A binder for this site had to accommodate acidic side chains, aromatic and aliphatic patches on helices, and an N-terminal loop whose backbone offered hydrogen bonds. The target was a SAM domain-containing protein from Glomeraceae, and the binder was a nanobody. All structures and binding effects described here were computed, not measured.

Target sequence: MSEIIHYDTEELISYLRVHDDLQQLIEEDFDIIRKERITGRSFLKLTEEKLRSYGMKGGPASDLADFVESLREKLGINSR

Starting nanobody: QVQLVESGGGLVQAGGSLRLSCAASGFTSSIRALHWYRQAPGKEREWVAAIRTKDGATHYADSVKGRFTISRDNAKNTVYLQMNSLKPEDTAVYYCNVFEQLSLLVANFYWGQGTQVTVSA

Predicted starting complex, target first:
């Protein structure tokens, strides 16, 4: 049993792959997450700007950033 | 209580085929995805293929596209990897992985013990 904050990179990608809000993402987008070695902990700190700086296209980057914000709200960590 | 039983590995010549199976049981919540991973000697474990249970959508690593097929038997809760046109670089221990989601924020990831695939030149 593992909360998202403890996911390694492949666990995180598996989680993202099944999420309905992220169905538009393709394996190219997940390969960026893998290349940057993003884990569940670092995922929760991502911004659209960081994702774009890694080479992700604007659409997927915006969608992932929105998803991160929604998770932070549910986890009670919406401080900036 | 949770059991993942892999089978189907073995020694095969390049150009040959193998079919791997993974029987999954003992889960109390929704299985959302089933995966195959592999690990070659001296390398990190790499993702090979995934199948979503909701709609049966399949995903593949570039290195296996067109050669490998992941499929599922919903009645038996079994996942398969049909491996065709095998190459020596496919030699690895192949692992079944099950993603069980408990809630939006909590999941379990289960690993089988692996099955050896050896592809000789």
């Amino acid at each position: 049993m593992s909360e998202i904050i403890h996911y390694d990179t492949e666990e995180l990608i598996s989680y993202l792959r099944v999420h309905d809000d992220l169905q538009q993402l393709i394996e190219e987008d997940f390969d960026i997450i893998r290349k940057e070695r993003i884990t569940g902990r670092s995922f929760l700190k991502l911004t659209e700007e960081k994702l774009r700086s890694y080479g992700m296209k604007g659409g997927p980057a915006s969608d992932l950033a929105d998803f991160v914000e929604s998770l932070r709200e549910k986890l009670g960590i919406n401080s900036r | 209580q949770v059991q993942l039983v892999e089978s189907g590995g073995g020694l095969v010549q390049a150009g040959g085929s193998l079919r791997l199976s993974c029987a999954a049981s003992g889960f109390t919540s929704s299985i959302r995805a089933l995966h195959w991973y592999r690990q070659a000697p001296g390398k990190e474990r790499e993702w090979v293929a995934a199948i979503r249970t909701k709609d049966g959508a399949t995903h593949y690593a570039d290195s296996v596209k067109g050669r490998f097929t992941i499929s599922r038997d919903n009645a038996k809760n079994t996942v398969y990897l049909q491996m065709n046109s095998l190459k020596p670089e496919d030699t690895a221990v192949y692992y079944c992985n099950v993603f069980e989601q408990l809630s939006l924020l909590v999941a379990n990831f289960y690993w089988g013990q692996g099955t050896q695939v050896t592809v000789s030149a």

Residues were numbered sequentially along each chain, without an antibody numbering scheme. Each mutant was made from, and compared with, the best design so far, called the reference.

## A57R/V106L

In the nanobody's CDR2, Ala57 had no steady contact, while Val106 in CDR3 rested against target Met1. Once both mutations were adopted, the nanobody was predicted to bind more tightly, and this mutant became the reference.

Arg57 hydrogen-bonded to the backbone of target Gln23, and Leu106 reached target Glu3 as well as Met1. Binder Arg52 also traded packing against target Val18 for a salt bridge with Asp20. The longer side chains probably helped, but neither could be credited separately.

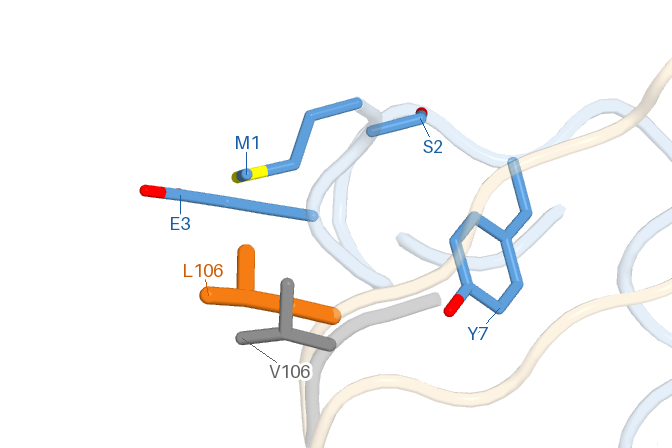
V106L, with the old side chain in gray, the new in orange, and target Met1, Ser2, Glu3 and Tyr7 in blue. The close-ups each come from a single predicted structure, whose polar contacts are dashed; only those that persist from model to model count as bonds in the text.

## N108K

Asn108 in CDR3 lay against target Met1 and hydrogen-bonded to its backbone. When modelled in the reference, N108K seemed unfavorable to binding and was dropped.

Lysine kept the packing but lost the hydrogen bond. A short amide probably met this backbone more precisely than a long, flexible amine could.

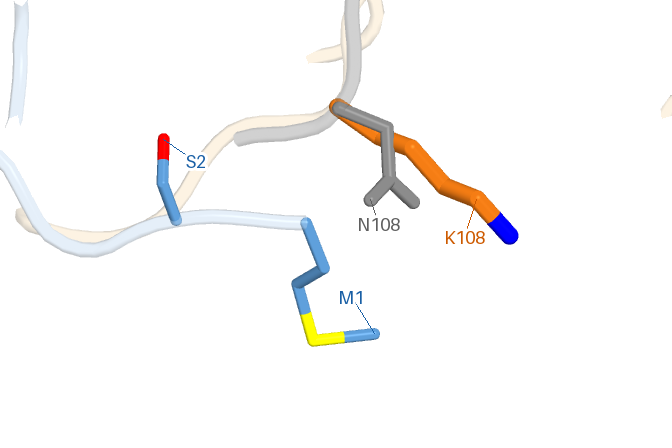
N108K beside target Met1 and Ser2.

## L104F

Leu104 in CDR3 touched target Leu71 and Lys74, while its backbone hydrogen-bonded to Tyr15. With L104F, predicted binding remained about the same, so leucine stayed.

Phenylalanine preserved those interactions and added target His19 and Phe67. There was evidently room for a ring, although the extra contacts brought no clear benefit.

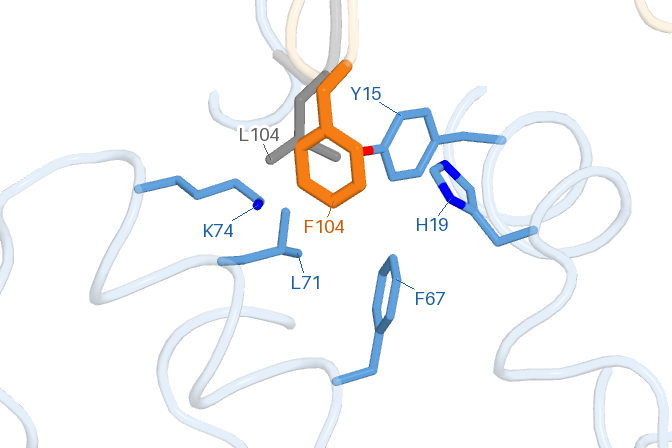
L104F among target Tyr15, His19, Phe67, Leu71 and Lys74.

## K54N/F99Y

Lys54 in CDR2 formed a salt bridge with target Asp20, and Phe99 in CDR3 covered target Tyr15 and Val18. With both mutations, the nanobody was expected to bind more loosely, and neither was kept.

Asn54 only grazed Asp20, whereas Tyr99 retained the ring's contacts. The lost charge pair was the likelier cause, though a cost from the new hydroxyl could not be excluded.

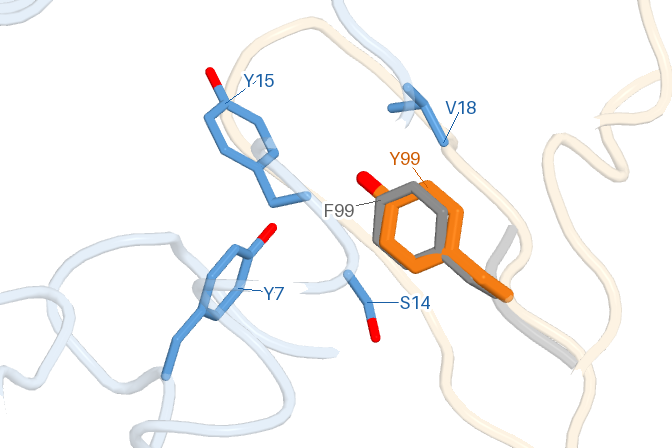
F99Y near target Ser14, Tyr15 and Val18.

## L105D

Leu105 in CDR3 contacted target Leu75 and shared a backbone-to-backbone hydrogen bond with Ile4. In the prediction, L105D appeared favorable to binding, and it entered the reference.

Asp105 kept both interactions, packed against Ile4, and gained a hydrogen bond from its own backbone to target Tyr7. Binder Leu104 now reached target Leu75, and binder Ala107 met Tyr7. The benefit may have come from a better-seated loop, since the new carboxylate formed no salt bridge.

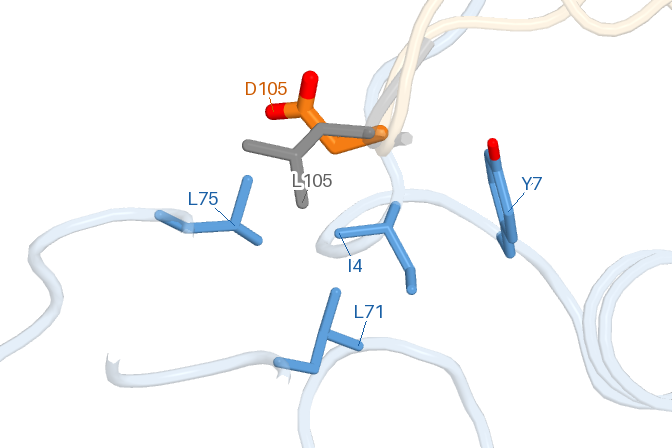
L105D with target Ile4, Tyr7, Leu71 and Leu75.

## H59W/F109Y

His59 in CDR2 touched target Arg17 and Glu27, hydrogen-bonding to the latter, and Phe109 in CDR3 lay against target Tyr7 and Glu11. Relative to the reference, computed binding deteriorated, and the pair was discarded.

Trp59 lost Glu27, while Tyr109 left Tyr7 and hydrogen-bonded to target Ser14. The bond between binder Asp105 and Tyr7 also disappeared. Either mutation could have been responsible.

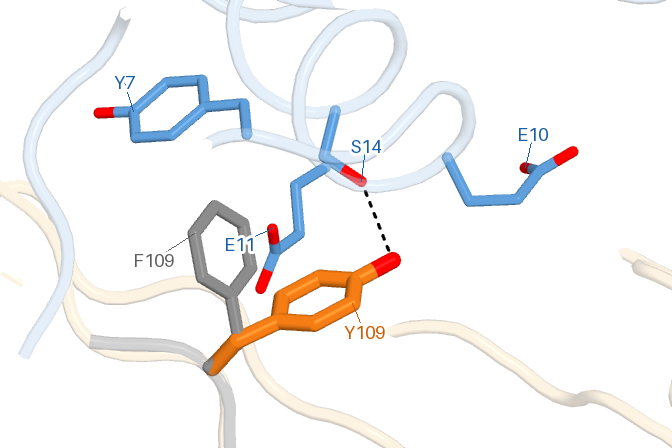
F109Y near target Tyr7, Glu10, Glu11 and Ser14.

## D105T

Binder Asp105 packed against target Ile4 and Leu75, with its backbone bonded to Ile4 and Tyr7. Once threonine replaced it, the nanobody was predicted to bind much as before, and aspartate was retained.

Thr105 preserved these contacts and added a hydrogen bond to target Glu3, although binder Leu104 lost Leu75. Negative charge therefore seemed dispensable here, as both small polar residues supported the same backbone bonds.

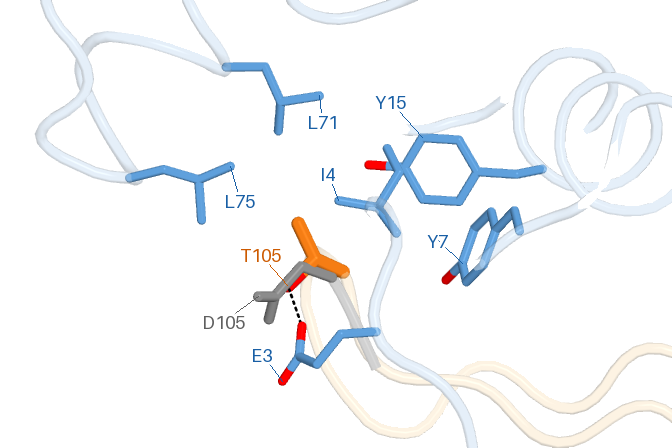
D105T among target Glu3, Ile4, Tyr7 and Leu75.

## L104I/A107M

The side chain of binder Leu104 touched target Leu71, Lys74 and Leu75. Ala107, also in CDR3, paired with the backbone of target Ser2 and rested on Tyr7. Modelled together, the mutations seemed strongly unfavorable to binding and were rejected.

Ile104 lost Leu75. Met107 gained target Tyr15, but binder Phe109 lost Tyr7. Branching near the backbone at 104 or added bulk at 107 could have disturbed the loop's fit.

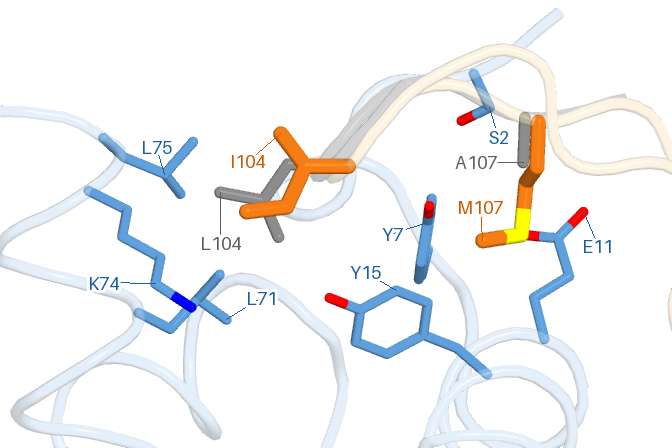
L104I/A107M with target Ser2, Tyr7, Tyr15, Leu71, Lys74 and Leu75.

## F109Y

Binder Phe109, which contacted target Tyr7 and Glu11, was now mutated alone. Predicted binding deteriorated sharply, and the reference stood.

Tyr109 hydrogen-bonded to the backbone of Glu11 and touched target Ser14, but left Tyr7. Binder Asp105 and Ala107 lost their Tyr7 contacts too. Satisfying the hydroxyl may have drawn the ring aside, so that a new hydrogen bond came at the expense of a whole cluster of interactions.

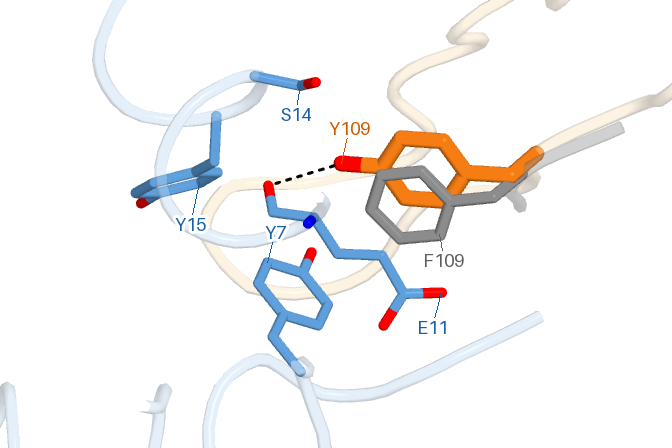
F109Y beside target Tyr7, Glu11, Ser14 and Tyr15.

## F109R

The same binder ring, lying against target Tyr7 and Glu11, was replaced by arginine. The nanobody was then predicted to bind far more loosely, so phenylalanine stayed.

The complex could not be modelled reliably, leaving no contacts to interpret. Presumably a positive charge near Glu11 was no substitute for aromatic packing.

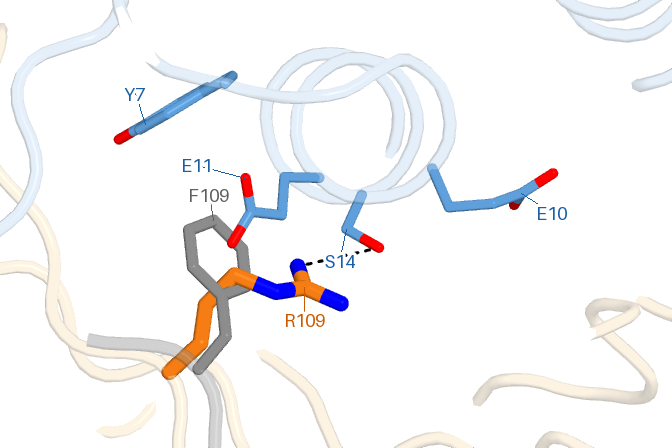
F109R with target Tyr7, Glu10, Glu11 and Ser14.

## A107G/F109M

Binder Ala107 and Phe109 both touched target Tyr7, besides their respective contacts with Ser2 and Glu11. Placed in the reference, the pair was computed to be highly unfavorable to binding and was not kept.

Gly107 made backbone hydrogen bonds to Ser2 and Tyr7, and Met109 lay against target Glu11 and Ser14, but neither packed against Tyr7. That loss probably mattered, and glycine's flexibility may have added a cost.

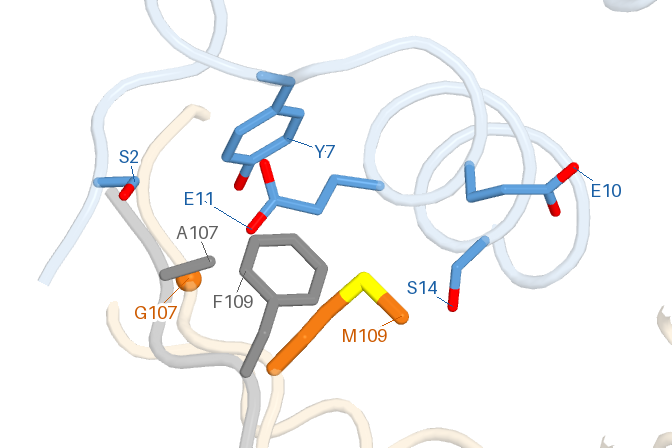
A107G/F109M near target Ser2, Tyr7, Glu11 and Ser14.

## Q101Y

Gln101 in CDR3 only brushed target Tyr15, Val18 and His19. With Q101Y, expected binding fell far below that of the reference, and the mutation was dropped.

Tyr101 packed against Tyr15, but binder Leu104 lost target Leu75. At target Tyr7, binder Asp105 lost its hydrogen bond and Ala107 exchanged packing for a backbone bond. The large ring seemed to gain its contact by displacing the rest of the loop.

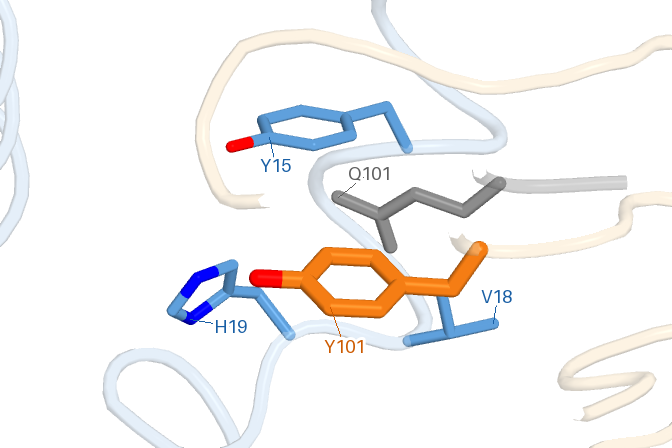
Q101Y beside target Tyr15, Val18 and His19.

## R32I

Arg32 in CDR1 leaned on target Val18. With isoleucine in its place, the nanobody was predicted to bind much more loosely, and arginine was retained.

Ile32 scarcely reached Val18. Binder His35 and Arg52 lost hydrogen bonds to target Ser14 and the Arg17 backbone, respectively, and framework Tyr37 lost target Glu10. Arginine's length apparently mattered more than matching one hydrophobic residue with another.

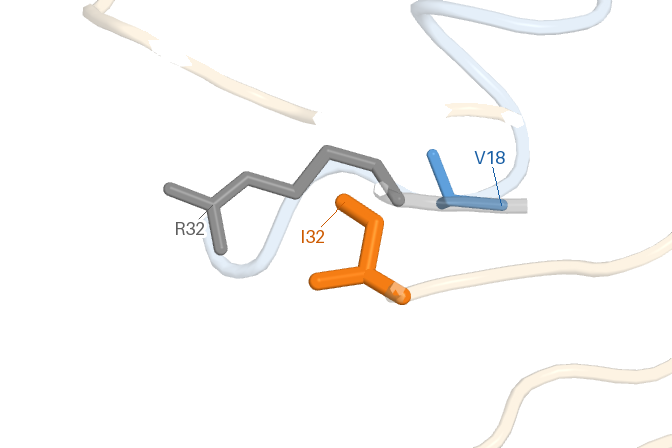
R32I next to target Val18.

## L104V/N108R

Binder Leu104 spanned target Leu71, Lys74 and Leu75, while binder Asn108 hydrogen-bonded to the backbone of target Met1. In the model, this pair seemed very unfavorable to binding, and it was set aside.

Val104 kept its backbone bond to target Tyr15 but lost all its packing. Arg108, like lysine earlier, touched Met1 without the hydrogen bond. Both losses plausibly contributed, in unknown proportions.

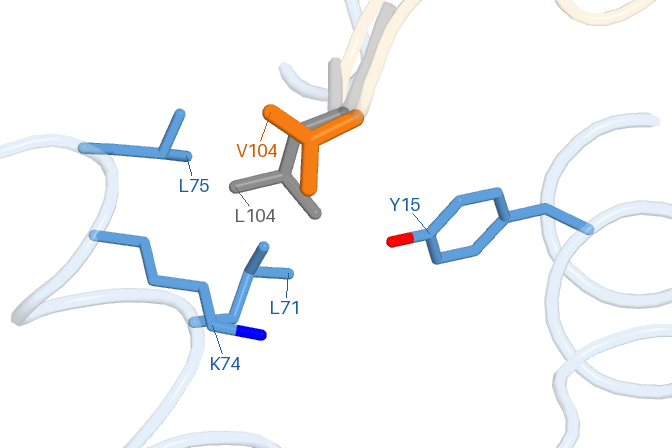
L104V with target Tyr15, Leu71, Lys74 and Leu75.

## L106W

Binder Leu106 sat against target Met1 and Glu3. Relative to the reference, predicted binding for L106W deteriorated greatly, so leucine remained.

Trp106 added target Ser2, but binder Asp105 and Ala107 lost their contacts with target Tyr7. Asp105 also lay close to the like charge of Glu3. The bulky indole probably shifted the loop, weakening its fit and introducing repulsion.

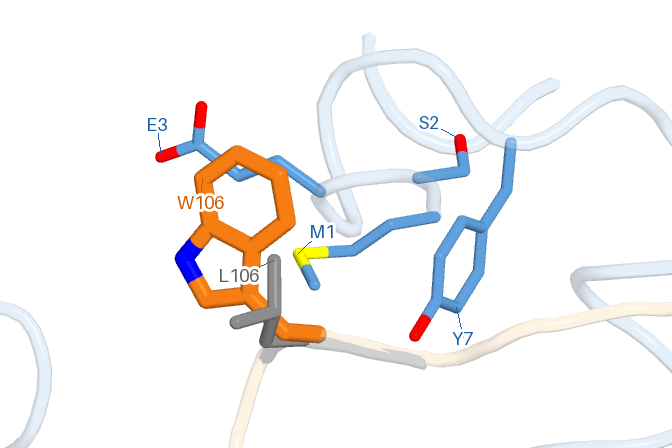
L106W among target Met1, Ser2, Glu3 and Tyr7.

## N108Y

Binder Asn108 again started with packing and a hydrogen bond to target Met1. Once tyrosine was substituted, the nanobody was expected to bind far less tightly, and the mutant was rejected.

Tyr108 kept only the packing, while binder Leu106 lost Met1 and Ala107 lost target Tyr7. Every replacement tried had removed the amide's hydrogen bond, which supported its importance.

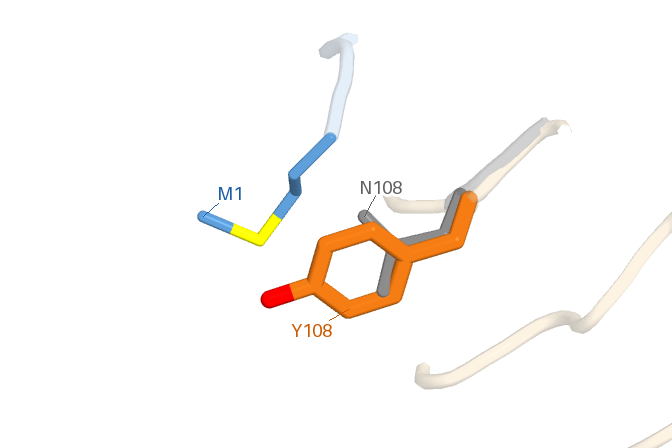
N108Y next to target Met1.

## Q101L

Binder Gln101, with its glancing contacts to target Tyr15, Val18 and His19, was changed to leucine. Modelled in the reference, Q101L seemed favorable to binding and was carried forward.

Leu101 packed against Tyr15. Binder Asp105 gained contact with target Glu3, which Leu106 gave up, and a side-chain hydrogen bond to the backbone of target Ile4. Unlike tyrosine, leucine apparently supplied nonpolar surface without unsettling the loop at target Tyr7 and Leu75.

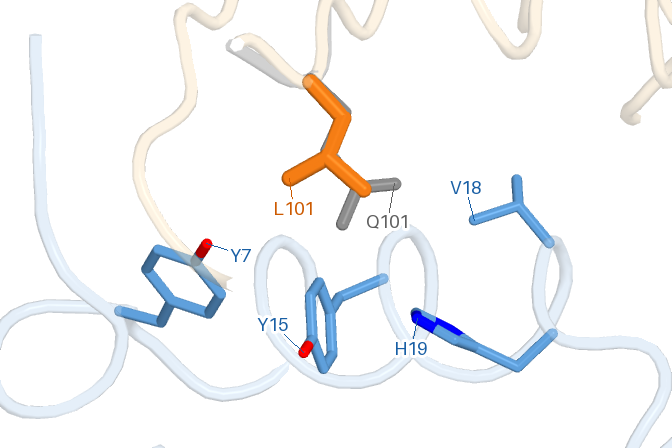
Q101L near target Tyr7, Tyr15, Val18 and His19.

## L106I

Binder Leu106 now touched only target Met1. With its isomer isoleucine, computed binding declined, and the reference was unchanged.

Ile106 still met Met1, but binder Asp105 lost its packing against target Glu3 and its side-chain bond to Ile4. Branching close to the backbone may have disturbed this neighbor, a cost that a new hydrogen bond from framework Tyr37 to target Glu10 did not appear to offset.

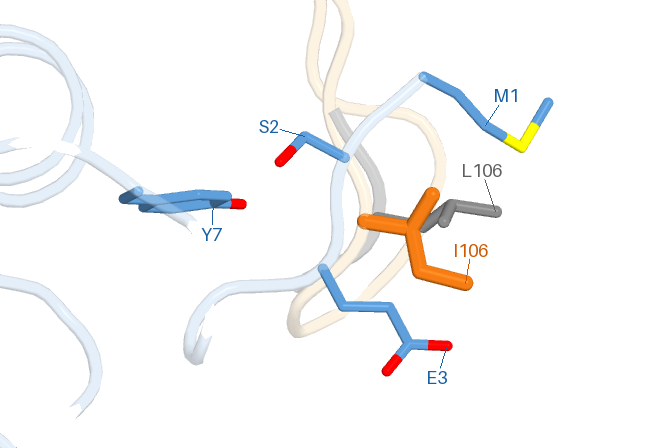
L106I beside target Met1, Ser2, Glu3 and Tyr7.

## What the predictions favored

The best design carried A57R/Q101L/L105D/V106L and was predicted to bind far better than the starting nanobody, with a confidently modelled interface.

Final nanobody: QVQLVESGGGLVQAGGSLRLSCAASGFTSSIRALHWYRQAPGKEREWVAAIRTKDGRTHYADSVKGRFTISRDNAKNTVYLQMNSLKPEDTAVYYCNVFELLSLDLANFYWGQGTQVTVSA

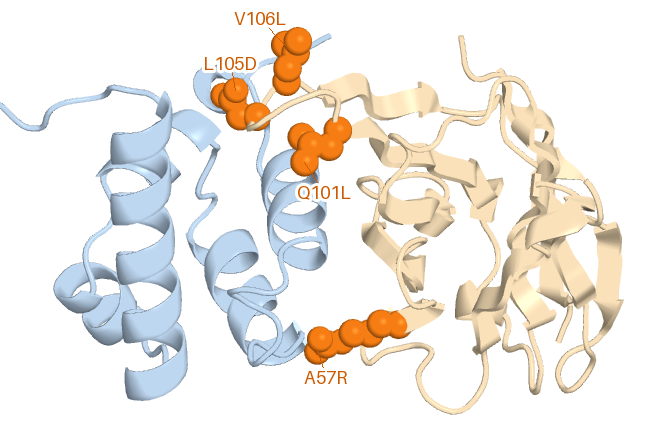
The final complex, with the target in pale blue, the nanobody in pale orange and the mutated side chains as orange spheres.

The predictions favored a CDR3 that paired with the target's N-terminal backbone and fitted closely around target Tyr7. On the binder, that meant a small polar aspartate or threonine at 105, leucine at 106, asparagine at 108 and phenylalanine at 109. Alanine suited 107, although it was never mutated alone. Leucine at 101 covered target Tyr15, and leucine or phenylalanine at 104 reached the helix bearing target Leu71 and Lys74.

Outside CDR3, the favored binder kept the long Arg32 against target Val18, Arg52 and Lys54 paired with target Asp20, and His35, Arg57 and His59 hydrogen-bonded to target Ser14, Gln23 and Glu27, respectively. Of these binder residues, only Arg32 was tested in isolation.

The predictions argued against large rings at binder positions 101, 106 and 108, isoleucine at 32 or 106, a hydroxyl or positive charge at 109 and, less certainly, branching near the backbone at 104. A new contact generally failed to pay when it cost the loop its hold on target Tyr7.